# Fitting a minibinder to a strand edge on YdaF

An exposed beta strand beside a helix poses a mixed chemical problem. The strand's backbone needs hydrogen-bond partners, while the surrounding surface interleaves greasy side chains with acidic ones. A binder has to cover the greasy parts without stranding those charges away from water.

Our site belongs to YdaF, a putative ribosomal N-acetyltransferase from Micrococcales, and the binder is a 63-residue miniprotein.

Target sequence: METVALITERLVLRAPTSADVEAIEAACQDPEIPRWTTVPSPYTRADAEDFVRLVEGWWADGKETVWGIFADGRLIGMIGLHDIEDHHTGGHAEIGFWVVASARGKGYILEAARAVIDWGFAELGLVRITWRAVAGNVPSARTARALGFRYEGLQRQALTSPRGRDDGWFAGLLPSDDRTPVDWPVL

Starting binder: MEEYEIIIKLGDREFVFPVDREVKPKNNRDLLYWLFDNGYISLELLEELLENISKIFVFIRKR

In silico complex, binder last:
Amino acid sequence: METVALITERLVLRAPTSADVEAIEAACQDPEIPRWTTVPSPYTRADAEDFVRLVEGWWADGKETVWGIFADGRLIGMIGLHDIEDHHTGGHAEIGFWVVASARGKGYILEAARAVIDWGFAELGLVRITWRAVAGNVPSARTARALGFRYEGLQRQALTSPRGRDDGWFAGLLPSDDRTPVDWPVL
Amino acid sequence: MEEYEIIIKLGDREFVFPVDREVKPKNNRDLLYWLFDNGYISLELLEELLENISKIFVFIRKR
């Protein structure tokens, strides 16, 4: 599919391009990003160049949608729908995101994720979006709860990364959900 | 030649604006004023969308 820009109250979500390579490289030097995600560490300019090149193909193939999160023209994070399943009864995807340290705690990721979720349900016909994280990633879990995701359990040794294998927390969101946050046992 | 379209959804209502270039707003409020300034929406619709700005869903795509 062609790329899509999502416009919010404070943010522009758009596919990163070669003009963003320097900003992506700089943002991914934050050690908290590879701690909780699959982003390479150490992160190099070549990694950023490869990422931008791959993003166009991922959009075109409909396998992943990837947006840079821009506040006042400045890249503050990345968000996407991954492992997109296209099915005649409705599709599925997994939401993933990261935000630079200087932009955390400002509600930016909630604002960005709401736009991505709304787009995924309305325009991709998704019948479910999955959130997952390494067990203990409380900031990400609080974000998912605030978005209205329903906690579904802990899966032992379910997640892999360059650092090894971890237990995973899993949650789901459906188009029919009212998105009122509910308590999670693990928070 | 309208290469792009701007889509605004408010509940069950959908507004679609074909445009001949990629519009690069800073945010959804900036986009609403741009649409008004360029004659795509009336003052009455601008005021309604601004009043409901937390409830609108806005995206831009290639046609």

Every structure and outcome here is computed, with no lab measurement behind it.

The binder's third strand pairs with the target's edge, Val58 and Ile60 making backbone hydrogen bonds to target Ile7 and Ala5, respectively. Binder Phe57 and Phe59 reach toward the target helix, where binder Lys9 and Arg61 form salt bridges with Glu123. Each step changes the current lead, the best design so far, and is judged against it.

## Step 1: F57Y

In mutant F57Y, predicted target binding is diminished. Phe57, on the third strand, rests against Asp118 and Trp119 of the target helix. Tyrosine keeps the aspartate contact but loses the tryptophan, perhaps because accommodating its hydroxyl draws the ring away from that hydrophobic partner. Phenylalanine stays.

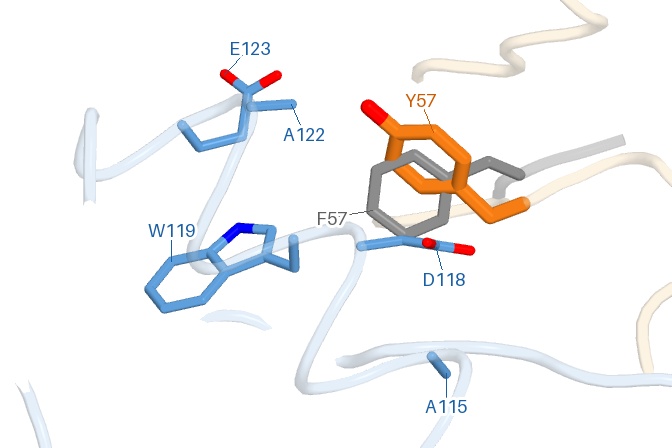
F57Y, with the old side chain in gray, the new one in orange and target residues, including Asp118 and Trp119, in blue. The close-ups each come from a single predicted structure, whose polar contacts are dashed; a bond that most other predictions lack is treated as absent in the text.

## Step 2: F59L

For F59L, the computed binding verdict is unfavorable. Phe59 spans the site, touching target Val4 and Leu6 on one side and Trp119 and Glu123 on the helix. Leucine retains only Val4, and binder Lys62 also loses target Glu2. Though still hydrophobic, leucine seems too small to bridge the gap, and it is dropped.

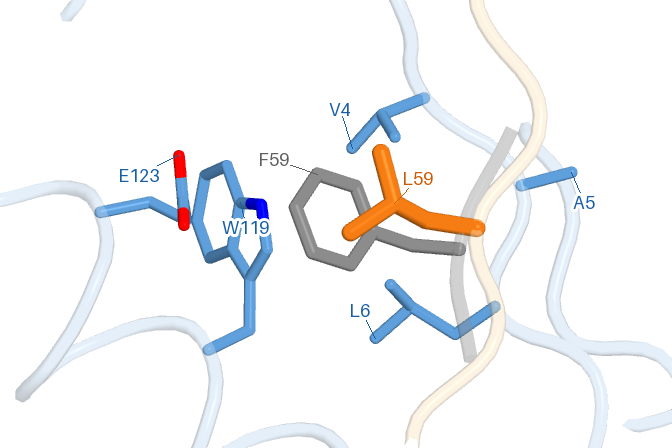
F59L among target Val4, Leu6, Trp119 and Glu123.

## Step 3: P25F

Introducing P25F lowers the binder's predicted affinity. Pro25, in the loop before the first helix, sits against target Ile7. Phenylalanine gives that up and merely grazes target Val12, so its extra hydrophobic surface apparently finds little to cover. The starting design remains the current lead.

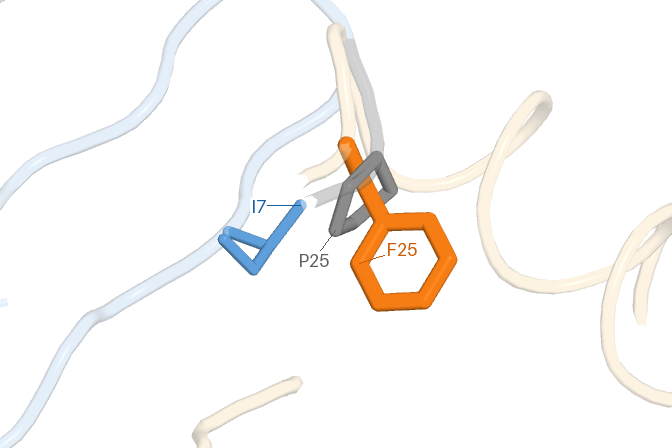
P25F beside target Ile7.

## Step 4: N28A

Mutant N28A shows enhanced binding in the prediction. Asn28, in the binder's first helix, leans on target Ile7 and Thr8 and makes a backbone hydrogen bond with Thr8. Alanine sheds the packing but keeps the bond, which needs no side chain.

Lost contacts do not explain a gain. Alanine may help through its preference for helices, or by removing an amide that is costly to pull out of water. N28A joins the current lead.

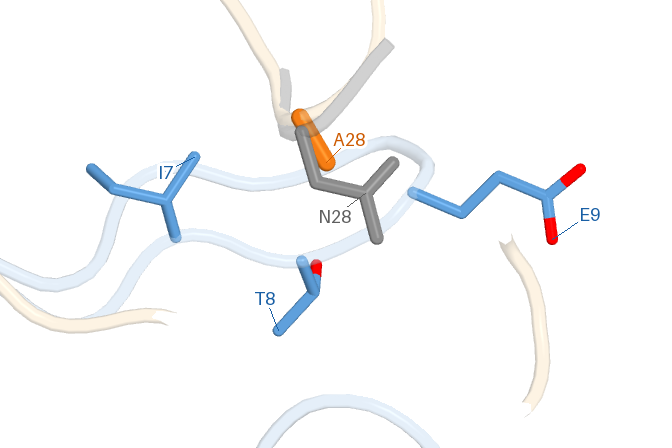
N28A near target Ile7, Thr8 and Glu9.

## Step 5: P25Y

Looking at P25Y, the predicted verdict is strongly unfavorable. Tyrosine preserves proline's contact with target Ile7 and adds Val12, so the contacts alone would suggest an improvement. Proline also restricts its own backbone, however, and the binder loop may depend on that rigidity. Pro25 stays.

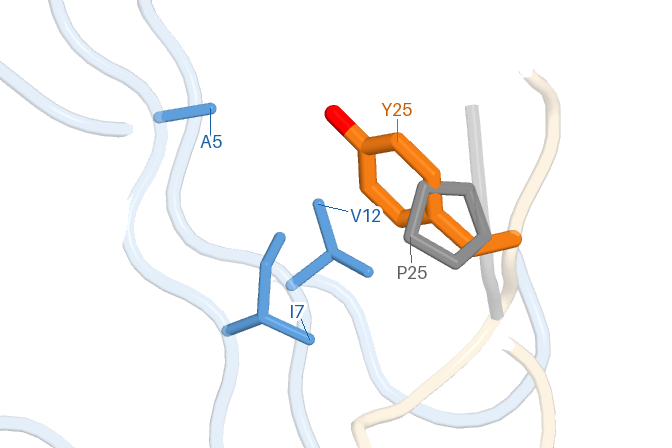
P25Y with target Ala5, Ile7 and Val12.

## Step 6: V58Y

Putting V58Y into the binder sharply lowers its modelled affinity. At this third-strand position, both residues touch target Ile7 and hydrogen-bond to its backbone, leaving no obvious culprit. One possibility is that compact, beta-branched valine suits the strand pairing while a bulky ring strains it. The change is discarded.

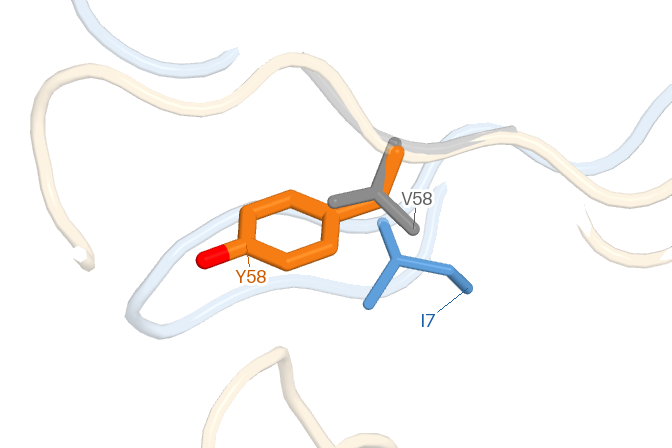
V58Y next to target Ile7.

## Step 7: P25L

With mutant P25L, predicted binding is greatly diminished. Leucine loses proline's hold on target Ile7 and only brushes Val12. Aromatic and aliphatic replacements have now fallen short whether or not they reach Ile7, which suggests that proline's compact shape or backbone constraint matters in this loop. The current lead keeps it.

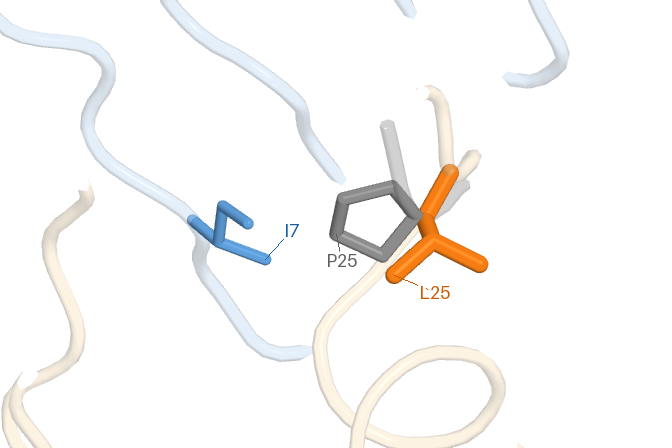
P25L alongside target Ile7.

## Step 8: N27Y/F57H

For N27Y/F57H, the modelled binding verdict is unfavorable. In the binder loop, Tyr27 lies against target Arg10 as asparagine did. His57 touches target Asp118 and gains a hydrogen bond to it, but loses Trp119. That echoes F57Y and suggests a polar bond is a poor trade for the tryptophan, although either change could be responsible. Neither is kept.

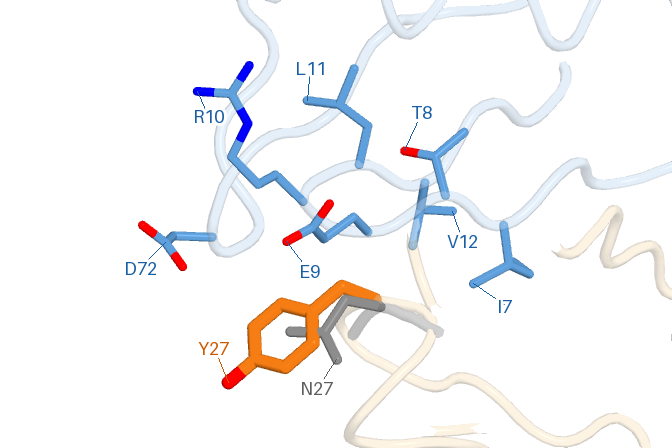
N27Y with target residues Ile7 through Val12 and Asp72.

## Step 9: F59E

Introducing F59E cuts predicted affinity steeply. Glutamate still reaches target Val4 and Leu6, but where the ring lay against target Glu123, there is now a negative charge close to another. Repulsion and the loss of hydrophobic surface probably both contribute. Phe59 remains.

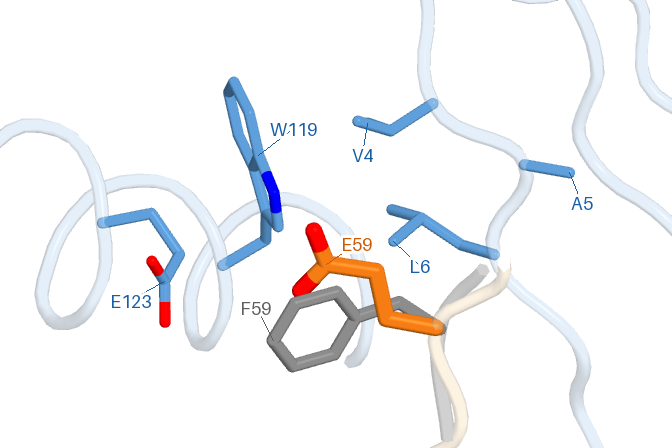
F59E amid target Val4, Leu6, Trp119 and Glu123.

## Step 10: I53R/F59L

In mutant I53R/F59L, computed binding is diminished. Ile53, in the binder's second helix, touches target Glu9, and arginine adds a salt bridge to that contact. Meanwhile Leu59 keeps target Val4 but lets go of Leu6 and Glu123. F59L was unfavorable alone, making it the likelier cause, while arginine's own effect is unresolved. Both are dropped.

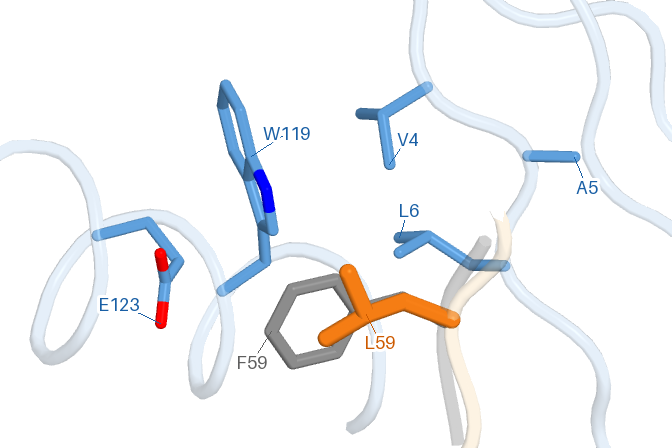
F59L with target Val4, Ala5, Leu6, Trp119 and Glu123.

## Step 11: I56L

Looking at I56L, the predicted binding verdict is favorable. This residue sits in the loop leading into the binder's third strand, and neither version makes lasting contact with the target. The benefit is presumably indirect: moving the side chain's branch away from the backbone may help the loop position the strand. I56L joins N28A in the current lead.

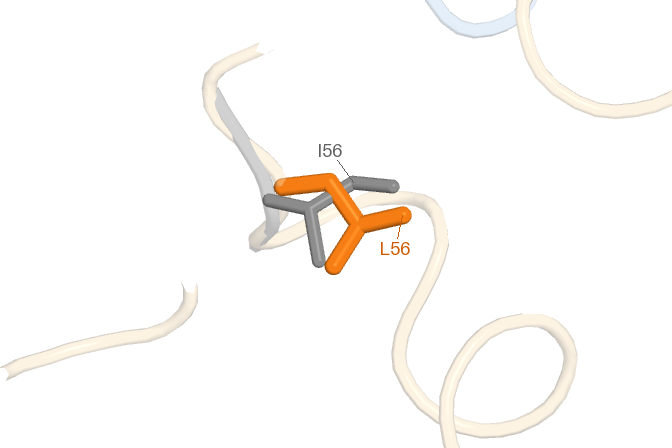
I56L, with no target residue near enough to be drawn.

## Step 12: S54R/F59W

Adding S54R/F59W lowers the binder's expected affinity. Ser54, in the second helix, only skims target Glu9, whereas arginine settles against it and forms a salt bridge. Trp59 keeps phenylalanine's target partners, Val4, Leu6, Trp119 and Glu123.

Nothing in those contacts accounts for the decline. The larger ring may fit awkwardly, or pinning down a flexible arginine may cost more than it returns. The pair is set aside.

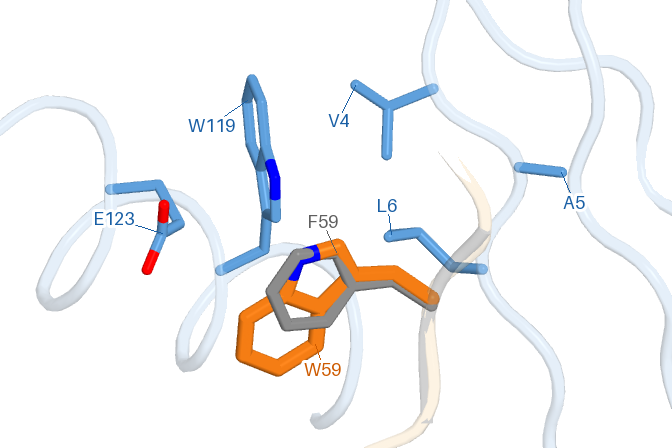
F59W among target Val4, Leu6, Trp119 and Glu123.

## Step 13: I53V/F57L

Mutant I53V/F57L has enhanced predicted binding. Both side chains shrink without losing their partners: Val53 still meets target Glu9, and Leu57 still meets target Asp118 and Trp119. Elsewhere, binder Ala28 nestles against target Thr8 and binder Arg29 gains a salt bridge with Glu9, though binder Glu14 now approaches the like charge of target Glu123.

The smaller residues may let the binder seat itself better, but neither can be credited alone. Both enter the current lead.

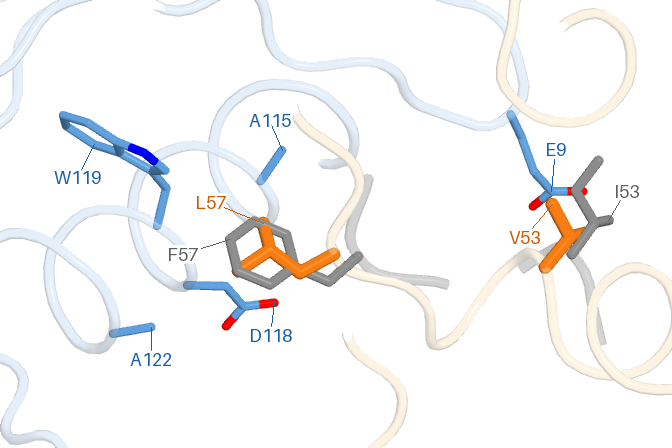
I53V/F57L with target Glu9, Asp118 and Trp119.

## Step 14: L31I/L57V

For L31I/L57V, the computed binding verdict is strongly unfavorable. Leu31, in the binder's first helix, has a faint contact with target Ile7 that isoleucine does not sustain. Val57 retains target Asp118 but loses Trp119. The close approach of binder Glu14 to target Glu123 disappears, without rescuing the design.

Valine may be too short to reach the tryptophan, and beta-branched isoleucine may also disturb the helix. Both leucines stay.

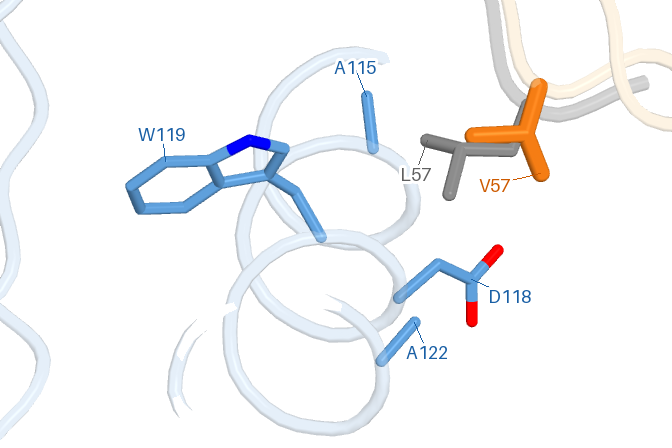
L57V near target Ala115, Asp118, Trp119 and Ala122.

## Step 15: N27I/I60M

Introducing N27I/I60M greatly lowers predicted affinity. In the binder loop, Ile27 keeps target Arg10 and adds Glu9. On the third strand, Met60 preserves the backbone bond to target Ala5 but loses Ile7. Binder Ala28 picks up contact with Ile7, while binder Arg29 loses its salt bridge to Glu9.

A greasy residue beside Glu9 could disrupt that charge pairing, and flexible methionine may cover the strand less well than isoleucine. The effects cannot be separated, and neither change is retained.

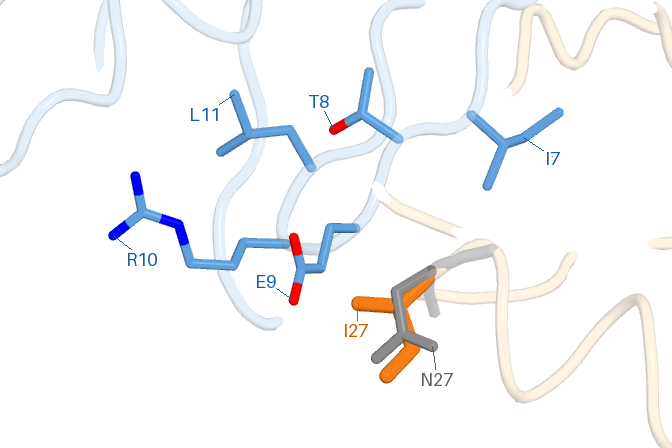
N27I beside target residues Ile7 through Leu11.

## The resulting design: N28A/I53V/I56L/F57L

The best design is the lead from step 13. It is predicted to bind far better than the start, with a confidently modelled interface.

Final binder: MEEYEIIIKLGDREFVFPVDREVKPKNARDLLYWLFDNGYISLELLEELLENVSKLLVFIRKR

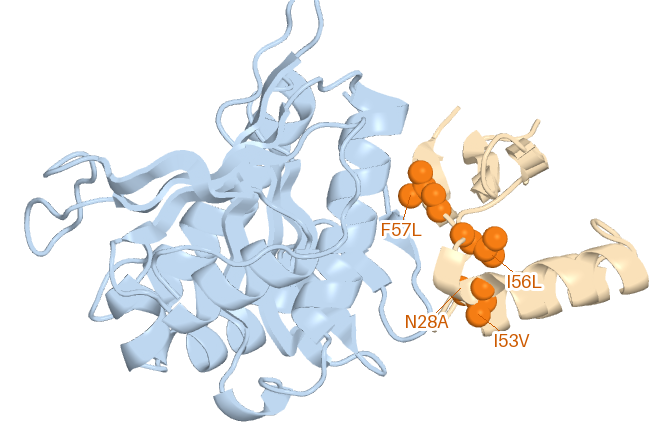
The final complex, with the target in pale blue, the binder in pale orange and side chains that differ from the start as orange spheres.

## What this target wants from a binder

The predictions favor a paired strand with closely fitted hydrophobic side chains. Binder Val58 and Ile60 supply backbone hydrogen bonds and, together with Pro25, cover target Ile7. Position 59 does best as phenylalanine, linking target Val4 and Leu6 to the helix. Position 57 appears to need a nonpolar residue that reaches target Trp119, as leucine and phenylalanine do.

Around that core, the favored design has a small alanine at 28, valine at 53 and leucine in the supporting loop at 56. Binder Lys9 and Arg61 meet target Glu123, and binder Arg29 meets target Glu9.

The predictions argue against replacing Pro25 with larger residues, putting a bulky ring at 58, giving up the tryptophan contact at 57, or making 59 smaller or acidic. Extra contacts and salt bridges are no guarantee of a gain. What the models favor here are side chains of equal or smaller size that leave the strand pairing and its hydrophobic cover intact.